# Mutating a nanobody against a Halorussus output domain

Let's begin with a leucine. It sits on a helix of our target, a halobacterial output domain-containing protein from Halorussus, and several side chains of our nanobody gather around it. Every structure and outcome here comes from prediction, and none from experiment.

Here is the target: MSEKQQPPRSKSLLTHELEADQTPSEGVVAAVSAASESDPADIEPLAEAIDPDAVDALFADHYDGTPRGTGYVQFAYAGYDVVVSGDGLVSLLGDG

And here is the starting nanobody: EVQLVESGGGLVQAGGSLRLSCVASGILTDSNQLAWYRQPPGNERDWVATILGDVTAYADSVKGRFTVSRDNAKNTLYLQMNSLEPEDTATYYCWDKNRDIWGQGTLVTVSS

Backbone model:
Amino acid sequence: MSEKQQPPRSKSLLTHELEADQTPSEGVVAAVSAASESDPADIEPLAEAIDPDAVDALFADHYDGTPRGTGYVQFAYAGYDVVVSGDGLVSLLGDG
Amino acid sequence: EVQLVESGGGLVQAGGSLRLSCVASGILTDSNQLAWYRQPPGNERDWVATILGDVTAYADSVKGRFTVSRDNAKNTLYLQMNSLEPEDTATYYCWDKNRDIWGQGTLVTVSS
Repeated sequence: MSEKQQPPRSKSLLTHELEADQTPSEGVVAAVSAASESDPADIEPLAEAIDPDAVDALFADHYDGTPRGTGYVQFAYAGYDVVVSGDGLVSLLGDG
Repeated sequence: EVQLVESGGGLVQAGGSLRLSCVASGILTDSNQLAWYRQPPGNERDWVATILGDVTAYADSVKGRFTVSRDNAKNTLYLQMNSLEPEDTATYYCWDKNRDIWGQGTLVTVSS
């Protein structure tokens, strides 16, 4: 018997590292696609939940050169609480 | 000419909470990128939090303790500050990036 390790239903954490040619908004969709095991075309368009340009703009303003002032962008999308950190990490909390 | 006026600062014990307000004399919409900065005594102005539409961003130093929000009907930006620490002592300023205007600041002092 092999037991797929499975977390409780209430919350899970998934982490995705942004690739060099990937914008934060693209990385968010990729992370949600992975967590929900759905093709990006089959999940809620990000623009219907939040402004993707705002996500990319705020990430750029607070990521792009402050050695110590790294921060994070936070919003709700597709049933998850999404956090994009200044070090390029997309984290998902909750599984709706 | 739009002006921003902060209020709500004061003296608070460590572990306490304060809510800052920044009232604009002009219209605020979701297109306005609004931010809180703070300047600790003798130091440079540091970014704290930003809101654009429904998207919020925070400095790591305030993670989980501060919440930025806005009420466009009142032309007001808020900063809810919880679990305050002495290191949060600073003059807090609001900034409208689109108009490139700053408020005059409100002093927050956190004592141990």

Numbering runs sequentially along each chain, without an antibody scheme. That leucine is the target's Leu58, and nearby the binder's CDR2 pairs backbone to backbone with the strand carrying the target's Tyr72. All mutations are in the binder. The starting design is our reference until a variant does better and replaces it.

## Q33E and D54N

The binder's Gln33, in CDR1, rests on target Leu58 and hydrogen-bonds to target Asp61. Its Asp54, in CDR2, grazes target Ile50. Provided Q33E and D54N are both present, the predicted grip stays about the same, so we keep the reference. Glu33 puts a negative charge beside Asp61, while Asn54 settles against Ile50. Perhaps a loss and a gain cancel.

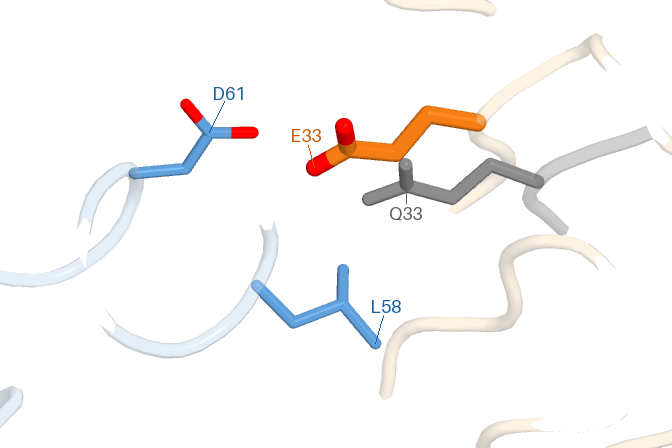
Q33E beside target Leu58 and Asp61, with the old side chain gray, the new one orange and target residues blue. Dashes in these pictures mark polar contacts in a single prediction; the text goes by what most predictions agree on, which may be fewer bonds.

## L52Y and A59K

In CDR2, the binder's Leu52 lies against target Ala54 and Leu58, and its Ala59 skims target Thr70, Gly71 and Tyr72. Per the model, binding after L52Y and A59K moves downward. Tyr52 keeps Ala54 but loses Leu58, and Lys59 makes little contact. A flat ring may fit this helix less well than leucine.

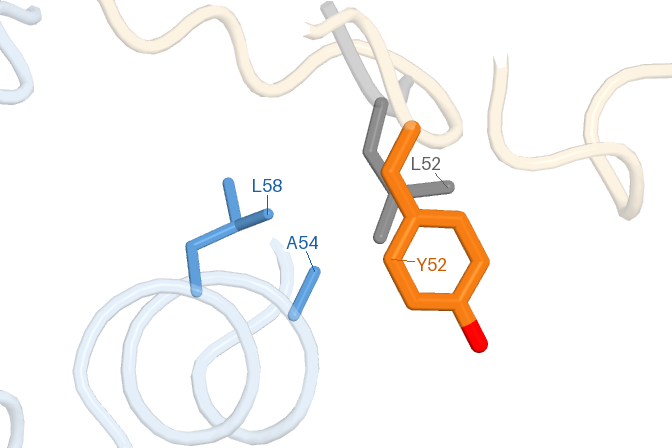
L52Y with target Ala54 and Leu58.

## V55E and Y58W

The binder's Val55 nestles among the target's Ile50, Ala54, Val55 and Leu58. Its Tyr58 meets target Tyr72 through packing and backbone hydrogen bonding. The prediction flags V55E with Y58W for a possible large affinity loss. No reliable pose emerges. Burying a charge in that greasy patch is probably costly, though the tryptophan may contribute.

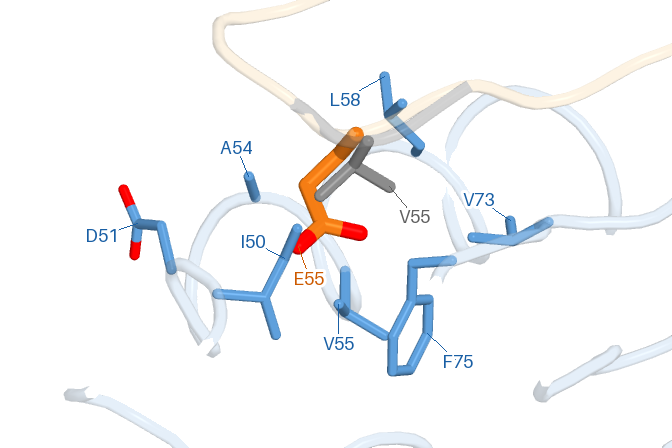
V55E laid onto the earlier pose, amid target residues including Ile50, Ala54, Val55 and Leu58.

## T50W and D54N

The binder's Thr50, in CDR2, touches target Leu58, and its Asp54 brushes target Ile50. Predicted binding strength with T50W and D54N seems lower than for the reference. Trp50 still reaches Leu58, and Asn54 hydrogen-bonds to the backbone of target Ala49. Tryptophan's bulk is a suspect, but the contacts show no clear cause.

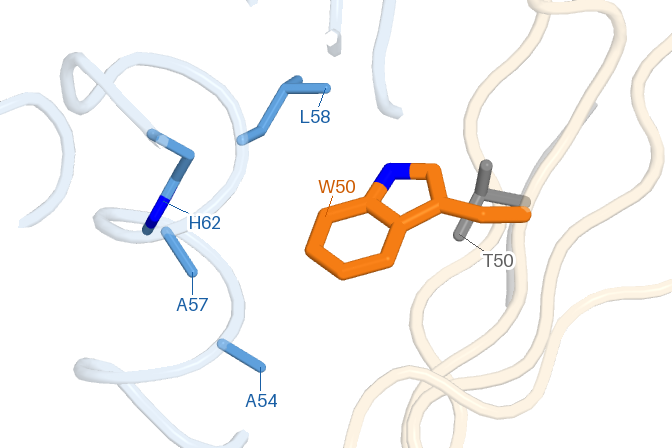
T50W with target Ala54, Ala57, Leu58 and His62.

## D54N and Y58H

Again the binder's Asp54 skims target Ile50, while its Tyr58 pairs with target Tyr72. The model says D54N with Y58H strengthens the interface, and this becomes our reference. His58 keeps the tyrosine's contacts, and Asn54 only grazes Ile50 and target Asp51. Removing a negative charge near Asp51 might help, but we cannot divide the credit.

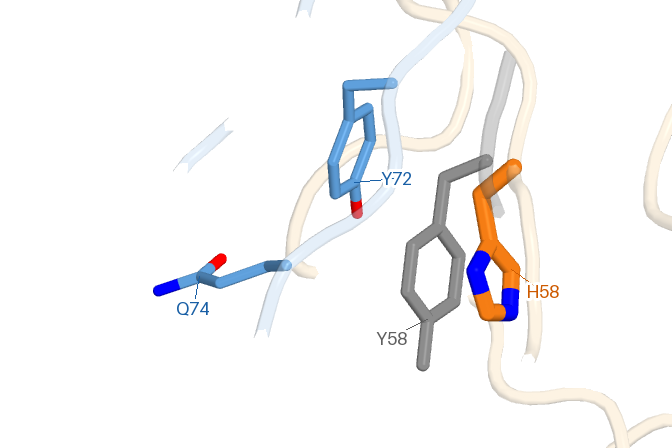
Y58H with target Tyr72 and Gln74.

## T50D and A59P

The binder's Thr50 leans on target Leu58, and its Ala59 sits lightly by the target strand. With T50D and A59P, the hold is expected to loosen. Asp50 gains a hydrogen bond to target His62, and binder Asp60 gains one to target Thr70. But Asp50 also approaches the like-charged target Asp61, and proline may strain the neighbouring backbone pairing.

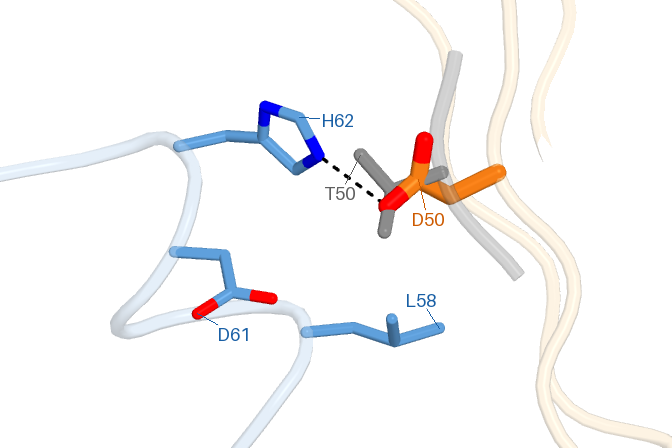
T50D with target Leu58, Asp61 and His62.

## T50Y and H58Y

Here we replace the binder's Thr50, on target Leu58, and its His58, on target Tyr72. Modelled binding after T50Y and H58Y drops sharply. Both tyrosines keep those contacts, so the cause is unclear. Position 50 may dislike large rings, or giving up the histidine may hurt.

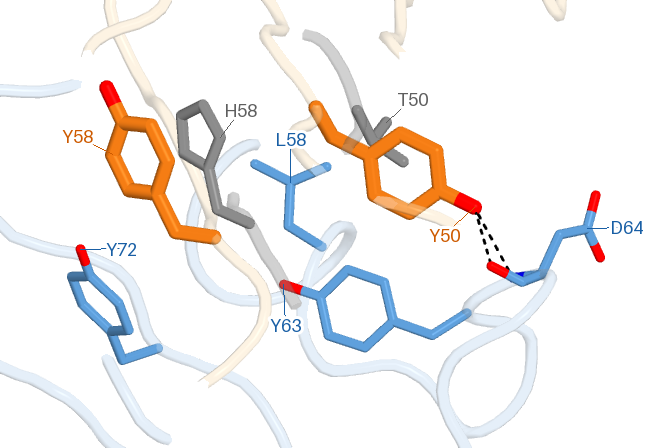
H58Y and T50Y with target Leu58, Tyr63, Asp64 and Tyr72.

## L52Y and H58F

The binder's Leu52 covers target Ala54 and Leu58, and its His58 lies along target Tyr72. The model flags L52Y with H58F for a possible affinity loss. Both rings preserve those contacts. Binder Thr56 gains hydrogen bonds to the backbone of target Gln74, while framework Trp47 leaves target Gly71. Perhaps the binder shifts to accommodate the larger side chains.

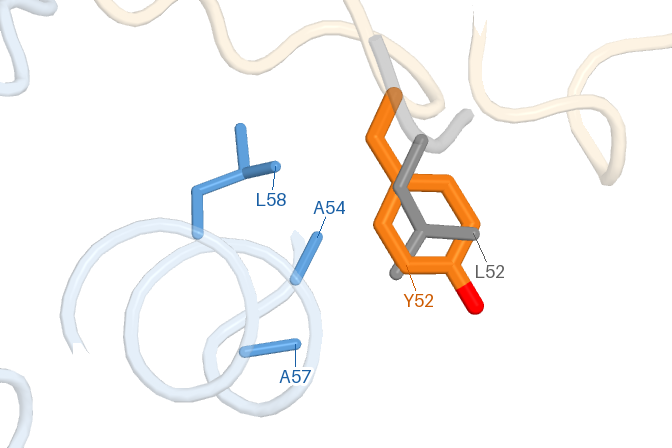
L52Y with target Ala54, Ala57 and Leu58.

## L52A and H58F

Stay with those binder residues, Leu52 on the helix and His58 on the strand. Computed binding for L52A with H58F looks far weaker than for the reference, with no dependable pose. The previous variant also had Phe58 and fell less, which points to position 52. Alanine is probably too short to cover target Ala54 and Leu58.

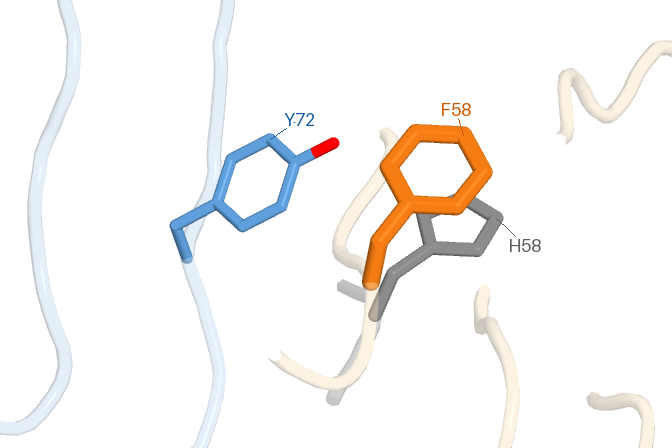
H58F with target Tyr72.

## Q33N and L52R

The binder's Gln33 and Leu52 both touch target Leu58. The model says Q33N with L52R greatly weakens the interface, and it cannot place the binder with confidence. Arginine likely suits this nonpolar surface poorly, and the shorter asparagine may fall short of Leu58.

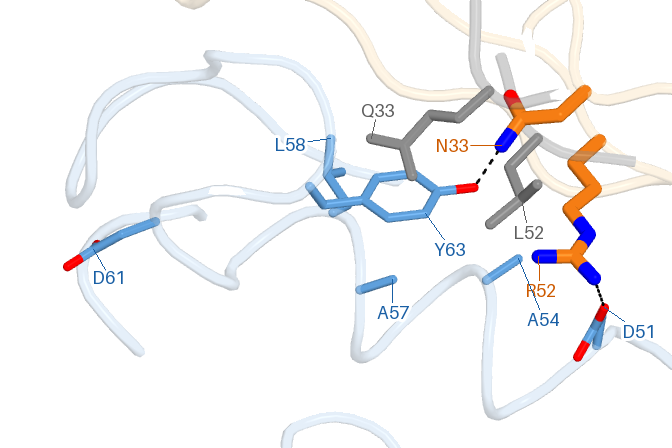
L52R and Q33N with target residues including Asp51, Ala54, Leu58 and Asp61.

## T50L and V55H

The binder's Thr50 borders target Leu58, and its Val55 fills the neighbouring hydrophobic patch. Given T50L and V55H, the predicted hold loosens drastically, and no convincing pose remains. Histidine may be too large and polar for the valine's place, though Leu50 could share the blame.

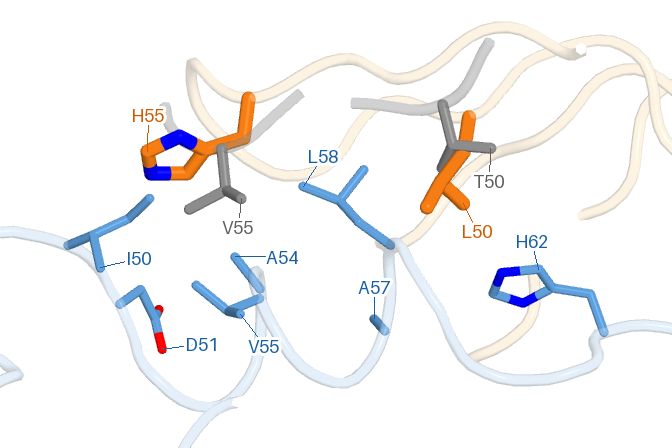
V55H and T50L with target residues including Ile50, Ala54, Val55 and Leu58.

## G53K and A59I

The binder's Gly53, in CDR2, has no lasting target contact, and its Ala59 skims target Thr70, Gly71 and Tyr72. Per the model, binding after G53K and A59I moves upward, giving us a new reference. Lys53 lies against target Asp51 and Ala54 and forms a salt bridge with Asp51. Ile59 stays peripheral. The charge pair is the likelier explanation, although the mutations arrive together.

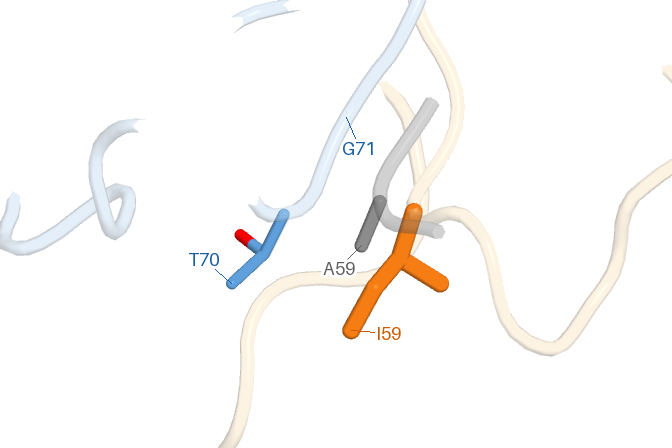
A59I with target Thr70 and Gly71.

## L52P and I59T

The binder's Leu52 sits on target Ala54 and Leu58, while its Ile59 brushes the strand. The prediction flags L52P with I59T for a possible severe affinity loss. No trustworthy pose appears. Proline probably gives up the leucine's packing and may distort CDR2.

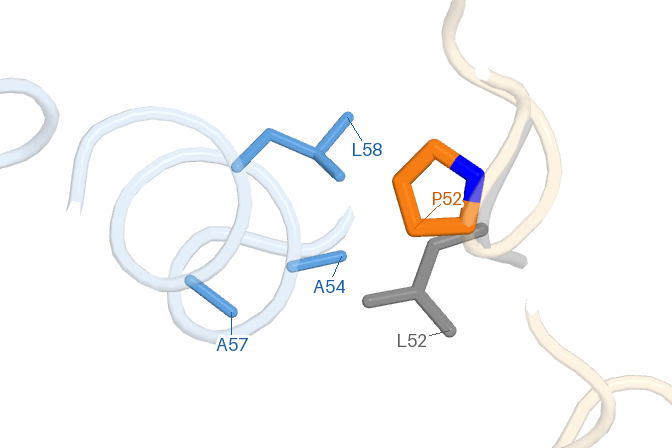
L52P laid onto the earlier pose, with target Ala54, Ala57 and Leu58.

## L52I and N54R

Near the binder's Leu52 on the helix, its Asn54 now touches target Ile50 and hydrogen-bonds to the backbone of target Asp51. Predicted binding with L52I and N54R seems much weaker than for the reference. Ile52 keeps the leucine's contacts and adds target Ala57, but Arg54 finds no stable partner, and binder Gln33 and Lys53 lose their packing. The loop may be sitting differently.

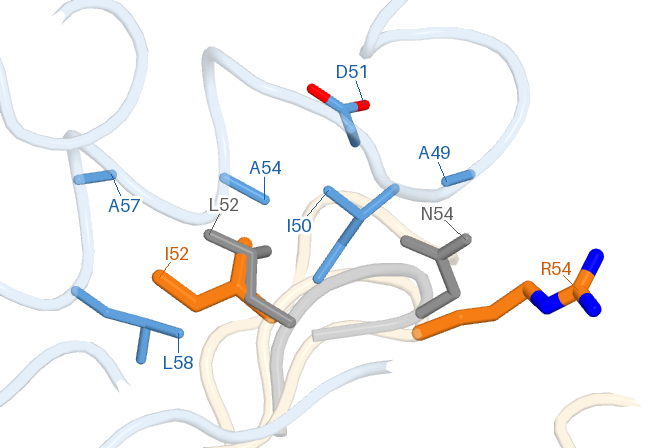
L52I and N54R with target residues including Ile50, Asp51, Ala54 and Leu58.

## L52F and I59A

Once more, the binder's Leu52 covers target Ala54 and Leu58, and its Ile59 hardly reaches the strand. The model says L52F with I59A weakens the interface. Phe52 adds target Ala57, and Ala59 remains marginal. Either leucine's shape matters more than extra reach, or Ile59 helps in a way the contacts don't reveal.

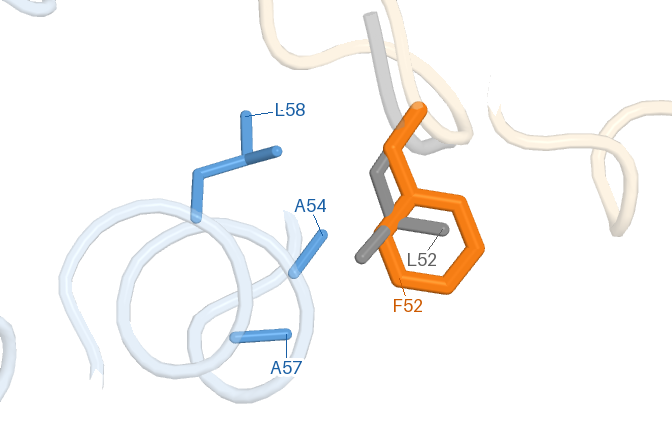
L52F with target Ala54, Ala57 and Leu58.

## K53R and T56I

The binder's Lys53 bridges to target Asp51, and its Thr56 grazes target Tyr72, Val73 and Gln74. With K53R and T56I, the hold is expected to loosen greatly. Arg53 keeps the salt bridge, and Ile56 touches little. Binder Asn54, however, loses target Ile50 and its hydrogen bond to Asp51, so either mutation may unsettle the loop.

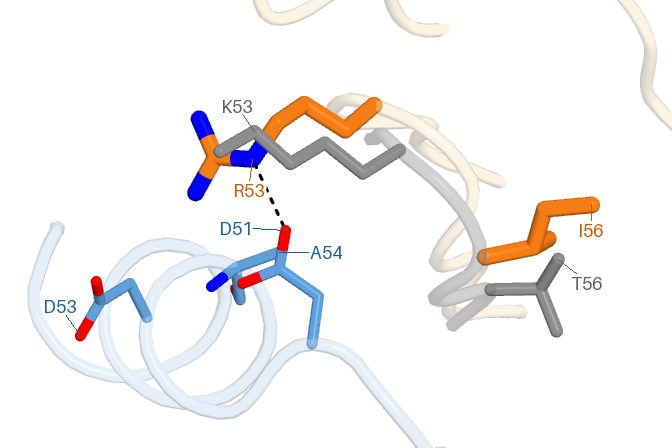
K53R and T56I with target Asp51, Asp53 and Ala54.

## What this target wants

Our best design carries G53K, D54N, Y58H and A59I. It is predicted to bind far better than the start, with moderate confidence in the interface.

Here is its sequence: EVQLVESGGGLVQAGGSLRLSCVASGILTDSNQLAWYRQPPGNERDWVATILKNVTAHIDSVKGRFTVSRDNAKNTLYLQMNSLEPEDTATYYCWDKNRDIWGQGTLVTVSS

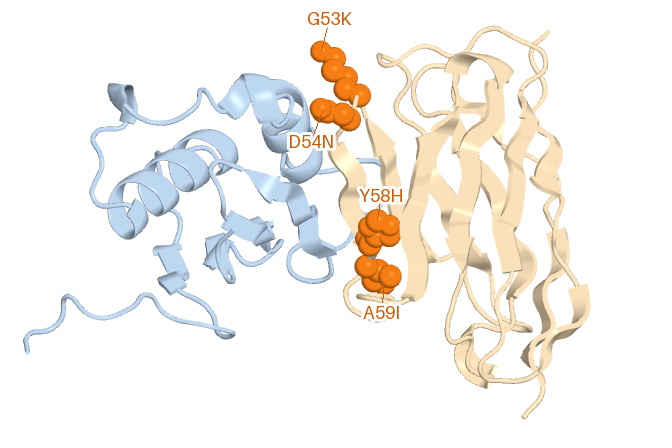
The final complex, with the target pale blue, the binder pale orange and side chains that differ from the start as orange spheres.

Since mutations came in pairs, what we take away about single positions is inference. The predictions favor a compact hydrophobic centre, with the binder's Leu52 and Val55 covering the target's Ile50, Ala54, Val55 and Leu58, and its Gln33 also touching Leu58. Beside that, they favor lysine at binder position 53, paired with target Asp51, and a neutral asparagine at 54. Along the strand, they favor histidine at 58, backbone-paired with target Tyr72, and isoleucine at 59, with framework Trp47, Asp60 and Lys63 adding contacts.

They disfavor replacing the binder's Leu52, even with isoleucine, putting charged or bulky polar groups at 55, and exchanging Thr50 for something large or acidic. And an added contact alone is a poor guide here, since several variants gain one and are still predicted to bind less well.